The target is a plasmid stabilization system protein from Cytophagia.

Target sequence: MTKRATSSYSSIREYISNRFGETVARAFEQRVVDFLDLLENFPEIGSMEVPEKQIQGFQITKQTRVFYRIKGERIIILVFFDVRQDPKRKPK

Starting binder sequence: PSEFSYIALFYELAEVADEQLEELGVSPDSAEVKKSVYNFLLSEAAKLSGLPGTLATVFDVFVDLSDEKIEKMISVIVKKFIKANQ

Structure prediction before any mutation:
């Protein structure tokens, strides 16, 4: 995971824990783990966002989307993006 | 391209910038550095395109460039940022 991916994941998990409690935060964490497991076996599970760079997006929850790049045999997790933490970037 | 396309490419460019900042001894983890990387990318895209600096403009300038070309262009941006903060 990139540093921005790690930082954004931690920020979102902390927001969820503070706002909705640890049980909800653990459910979010499990969704991320499940996604990473799927990604390992099915790299193109997401939606194509930038065809020129093979960057895809996957909806973790209604509010959180992850962006990642397929670069040869590597998968680079770029960021976890949550609309609740960026009101200027609400869903399209 | 969609808003998600613009966001996704921005974070690819930001990762390149973060890696180069680390090579030069600058932590990319602070909110101030992240905001500066964002503003510098918008500013450079505006200069190169002659259009307002938006994520759409950044996308239009960088999306078709090779990884090597992007790395070279980001290195100029990173060096400008470091020089401005000395």

All structures and effects on binding described here are computed predictions, not measurements.

The first mutant carries K34Q, in the binder's second helix, where Lys34 lies against target Arg4 and hydrogen bonds to target Ser7. Computed binding goes up, and this becomes the parent sequence. Gln34 keeps both contacts and adds a backbone hydrogen bond with Arg4, while binder Asp29 replaces Glu22 in packing against target Lys3. The gain probably comes from the added bond and from removing a positive charge beside an arginine.

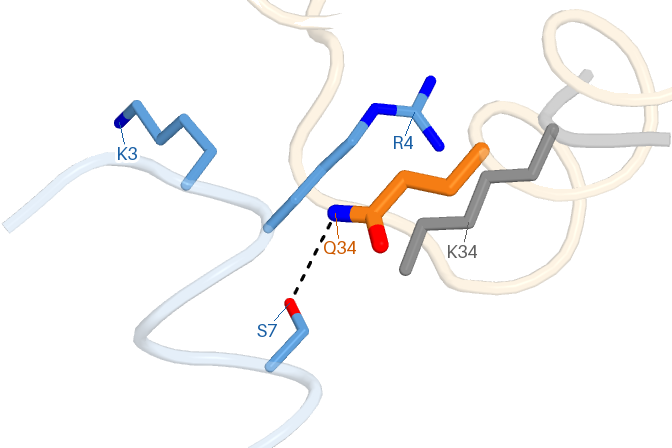
K34Q is shown with target Lys3, Arg4 and Ser7, with the old side chain gray, the new one orange and target residues blue. Dashes in these pictures mark polar contacts in a single prediction; the text follows the consensus of the predictions, so the two can differ.

Q34L replaces that glutamine, with its hydrogen bonds to target Arg4 and Ser7. The mutant scores far below the parent sequence. No reliable binding mode is predicted, perhaps because leucine's side chain cannot satisfy these polar partners.

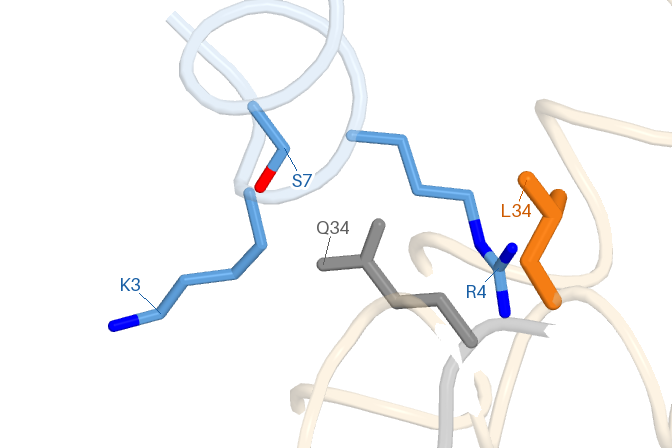
Q34L is overlaid on the parent's pose beside target Lys3, Arg4 and Ser7.

In the binder's first helix, A8V enlarges an alanine that rests on target Phe67. Predicted binding is greatly reduced. The binder's placement becomes uncertain, suggesting that a branched side chain fits poorly here.

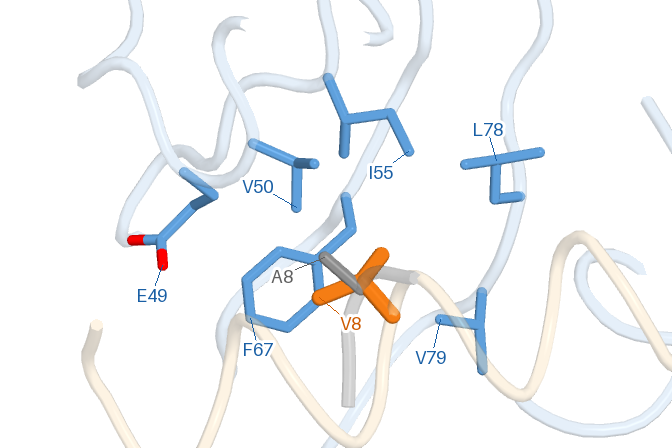
A8V is shown among target Glu49, Val50, Ile55 and Phe67.

The next mutant combines F4N, E12W and F59Y. Binder Phe4 touches target Arg65 and Phe67, Glu12 touches target Ile55 and forms a salt bridge with Arg69, and Phe59 meets target Val50. The combination is computed to be favorable, and all three mutations join the parent sequence. Asn4 now contacts target Glu49 and Phe67, Tyr59 stays on Val50, and Trp12 spreads across target Lys53, Ile55, Arg69 and Leu78. The broad ring may more than repay the lost salt bridge, though no single mutation can be credited.

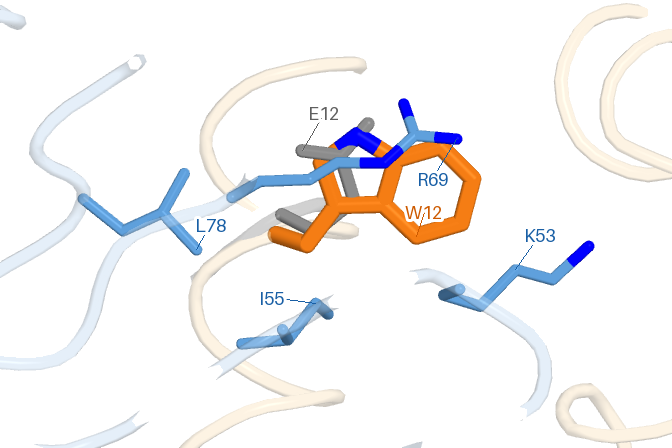
E12W is shown with target Lys53, Ile55, Arg69 and Leu78.

D18N neutralizes binder Asp18, which sits against target Arg4 in a salt bridge. It is predicted to be harmful. Asn18 only grazes the arginine, and binder Ala14 loses contact with it. Since asparagine is nearly the same shape as aspartate, the charge is probably what matters.

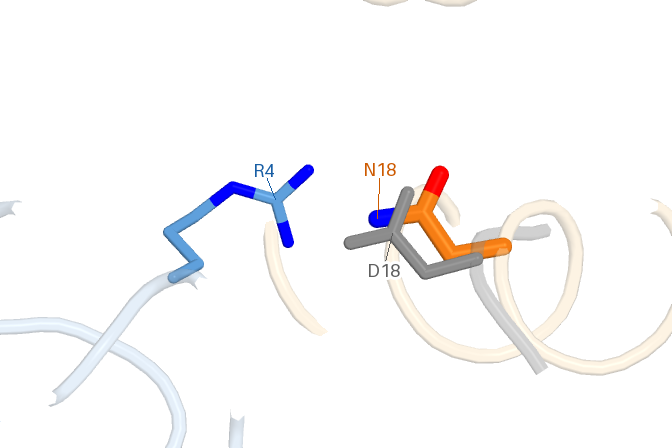
D18N is shown beside target Arg4.

N4F, Q34E and K35D come together. Binder Asn4 contacts target Glu49 and Phe67, Gln34 bonds to target Arg4 and Ser7, and Lys35 has no consistent partner. Computed binding goes down sharply. Phe4 regains its original contacts, Glu34 touches Arg4 without the hydrogen bonds, and Asp35 just brushes target Lys88. Binder Tyr11 also leaves Arg4. A looser hold on that arginine is a plausible cause, but the mutations' effects cannot be separated.

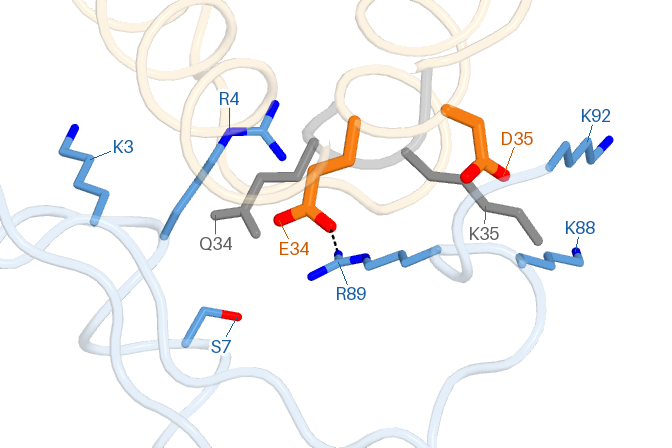
Q34E and K35D are shown with target residues including Arg4, Ser7 and Lys88.

Another mutant joins S5G, A8V and D67E. Binder Ser5 hydrogen bonds to the backbone of target Glu49, Ala8 sits on target Phe67, and Asp67, in the fourth helix, forms salt bridges with target Lys53 and Arg69. The set is computed to be highly unfavorable, and the modelled complex is unreliable. A8V did this alone, so little can be concluded about the other two mutations.

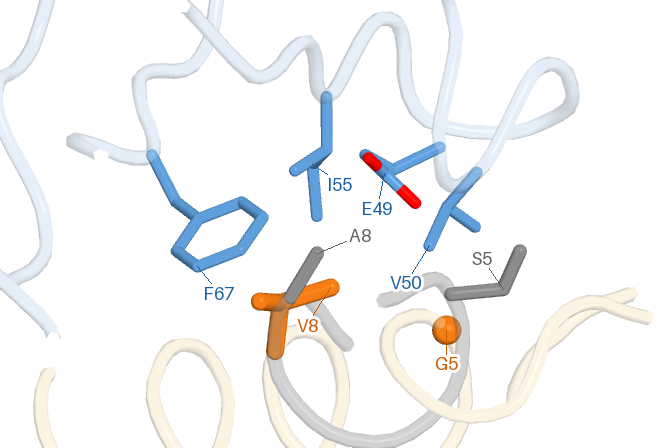
A8V and S5G are shown with target Glu49, Val50, Ile55 and Phe67.

Q34D puts a short acid in place of the glutamine bonded to target Arg4 and Ser7. This mutant scores below the parent sequence. Asp34 makes a salt bridge with Arg4, but the glutamine's hydrogen bonds disappear and binder Asp29 releases target Lys3. At this position, glutamine's reach and hydrogen bonding seem to be worth more than an opposite charge.

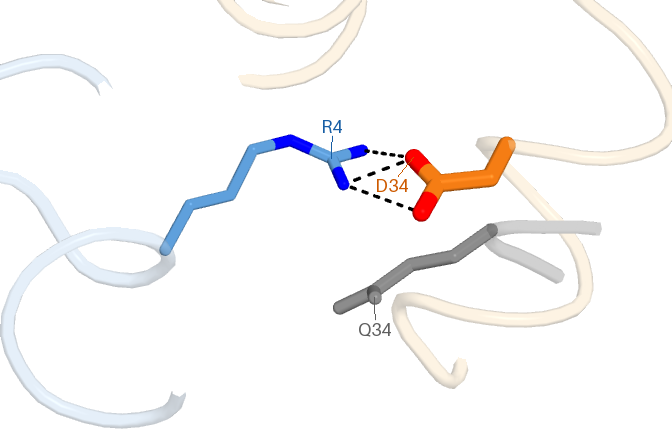
Q34D is shown beside target Arg4, with the parent overlaid on the mutant's pose.

A14G, E15Q and D67R together alter the binder's alanine against target Arg4, its glutamate against target Thr2 and Leu78, and its aspartate paired with target Lys53 and Arg69. Predicted binding is severely reduced, with no trustworthy arrangement of the two chains. Arg67 would face like charges and glycine could loosen the first helix, but either explanation is conjecture.

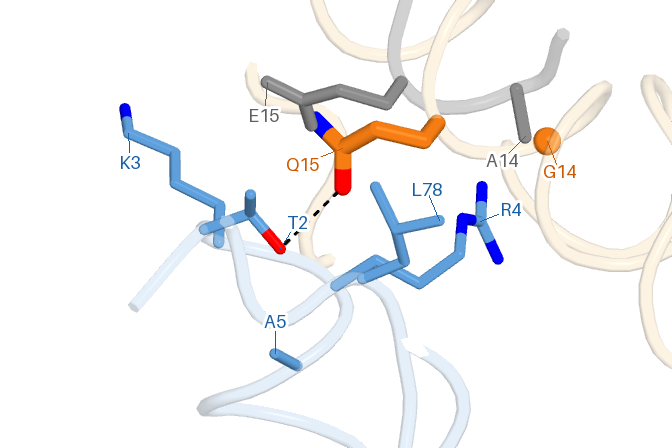
E15Q and A14G are shown with target Thr2, Lys3, Arg4, Ala5 and Leu78.

L9F, W12Y and Q34K change the binder's leucine on target Val50, its tryptophan spanning target Lys53, Ile55, Arg69 and Leu78, and its glutamine at target Arg4 and Ser7. Computed binding goes down. Phe9 gains contact with Lys53, Tyr12 no longer reaches Leu78, and Lys34 loses the hydrogen bonds while bringing positive charge back beside Arg4. Reversing the helpful K34Q likely accounts for at least part of the decline.

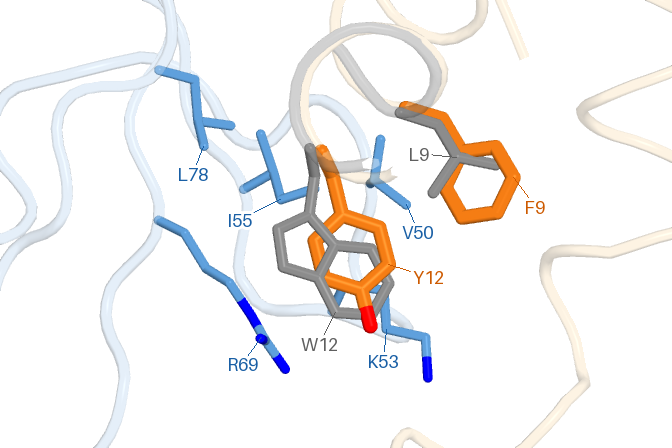
W12Y and L9F are shown with target Val50, Lys53, Ile55, Arg69 and Leu78.

Y11R replaces a tyrosine in the first helix that leans on target Arg4 and Val79. It is predicted to be very harmful. The binder cannot be placed with confidence, possibly because an aromatic packing surface has given way to a charge that repels Arg4.

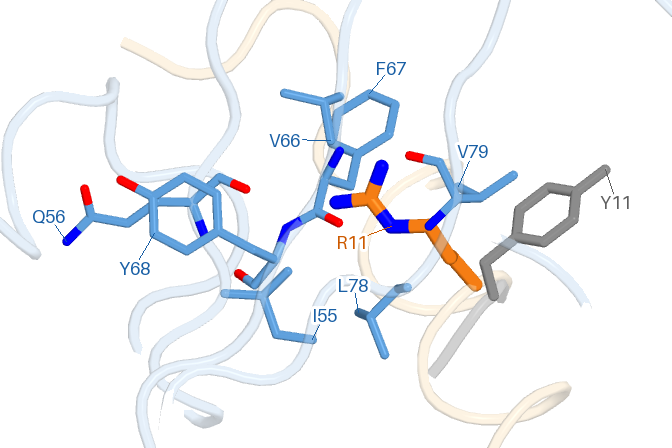
Y11R is overlaid on the parent's pose near target Phe67, Tyr68, Leu78 and Val79.

A8K, V37G and D67Q are applied at once. Binder Ala8 contacts target Phe67, Val37 lightly touches target Arg4, and Asp67 pairs with target Lys53 and Arg69. The mutant scores far below the parent sequence and yields no dependable complex. Crowding at position 8, a more flexible second helix and lost salt bridges could each contribute.

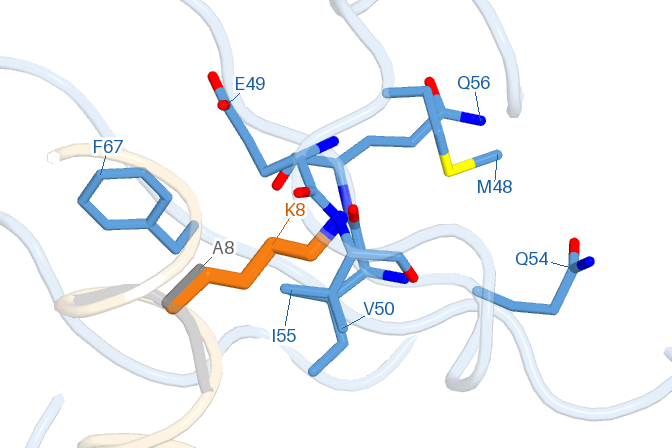
A8K is overlaid on the parent's pose near target Glu49, Val50, Ile55 and Phe67.

A14L enlarges the binder alanine that lies against target Arg4. Predicted binding is improved, and the mutation enters the parent sequence. Leu14 touches the same arginine and no new partner appears, so the contacts alone do not explain the gain. Leucine may cover more of the arginine's hydrocarbon stem.

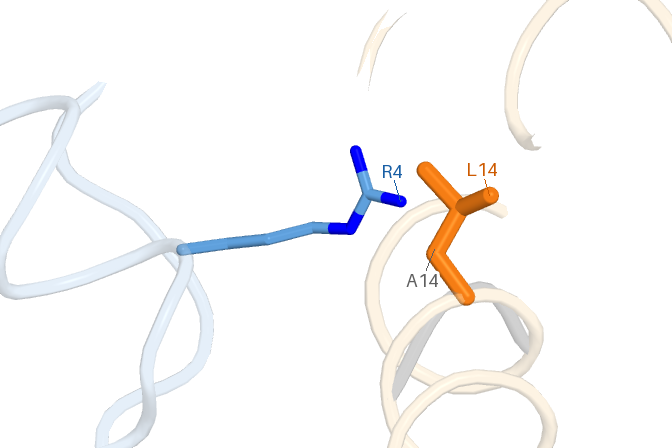
A14L is shown beside target Arg4.

A8I enlarges the binder alanine that lies against target Phe67. The change is computed to be strongly unfavorable. Ile8 reaches target Glu49 and Ile55 as well as Phe67, but binder Asn4 and Ile7 both lose Phe67, and Asn4 also loses Glu49. Extra bulk appears to prop the helix away from the target, which would fit the valine and lysine mutants too. A residue can gain contacts at its neighbors' expense.

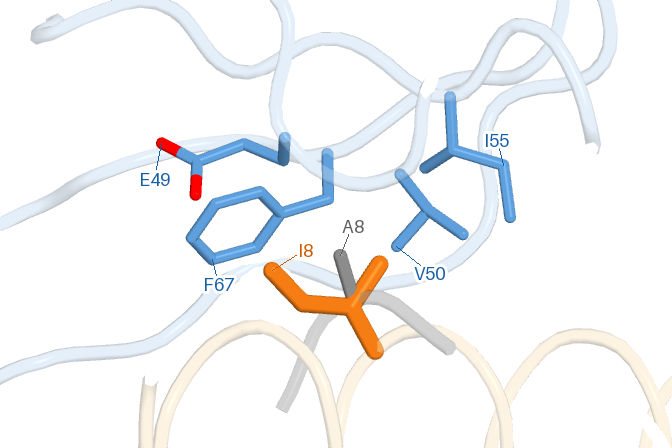
A8I is shown with target Glu49, Val50, Ile55 and Phe67.

E22D shortens the binder glutamate that forms a salt bridge with target Lys3. Predicted binding is essentially unchanged, and the parent sequence keeps Glu22. Asp22 preserves the bridge, while binder Ser27 gains a hydrogen bond to Lys3 and Asp29 stops packing against it. The flexible lysine can apparently accommodate either acid.

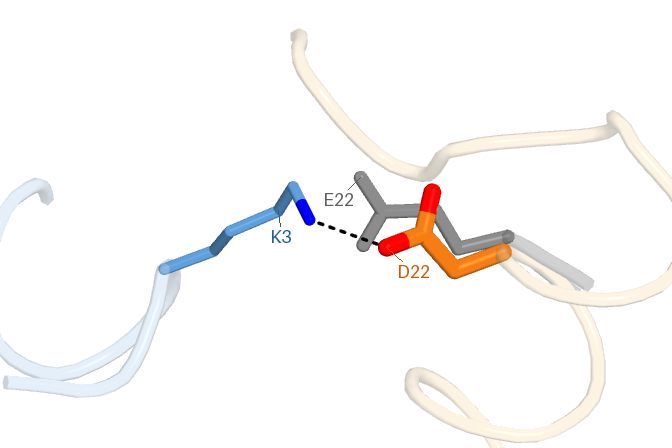
E22D is shown beside target Lys3.

W12Y, now on its own, trims the ring that covers target Lys53, Ile55, Arg69 and Leu78. It is predicted to be harmless but brings no clear gain, so Trp12 stays. Tyr12 retains all of those partners except Leu78, and binder Tyr59 loses target Val50. These lost contacts seem dispensable, and the earlier decline with L9F, W12Y and Q34K probably arose from the other mutations.

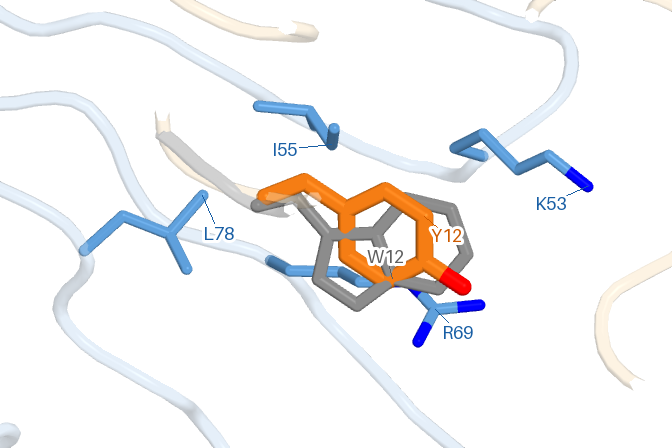
W12Y is shown with target Lys53, Ile55, Arg69 and Leu78.

The best design overall carries F4N, E12W, A14L, K34Q and F59Y. It scores far above the starting binder, and its interface is predicted with confidence.

Final binder sequence: PSENSYIALFYWLLEVADEQLEELGVSPDSAEVQKSVYNFLLSEAAKLSGLPGTLATVYDVFVDLSDEKIEKMISVIVKKFIKANQ

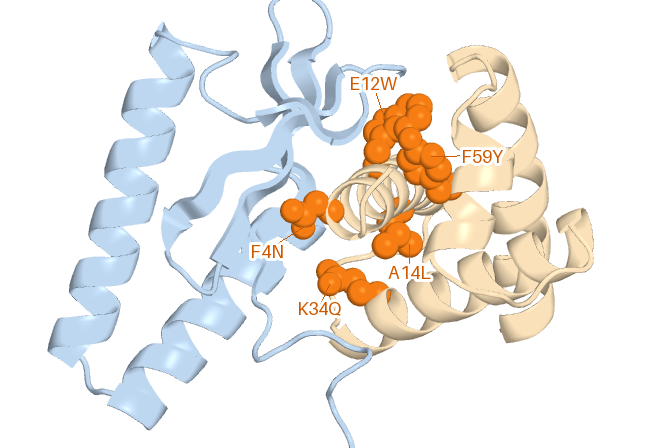
The final complex is shown with the target pale blue, the binder pale orange and the mutated side chains as orange spheres.

The predictions favor a binder that surrounds target Arg4 with complementary side chains: a hydrogen-bonding glutamine at position 34 that also reaches target Ser7, a negative charge at 18, and tyrosine at 11 and leucine at 14 for packing. Either acid at binder position 22 suits the neighboring target Lys3.

Along the target's strands, they favor a small alanine at binder position 8, apparently so that its neighbors can reach target Phe67. Tryptophan or tyrosine at 12 suits the patch formed by target Lys53, Ile55 and Arg69. Binder Asp67 pairs with the basic residues there and is reasonable to keep, although it is never mutated alone.

The predictions disfavor bulk at binder position 8, arginine at 11, loss of the charge at 18, and replacing Gln34 with leucine or a charged residue, even one that makes a salt bridge.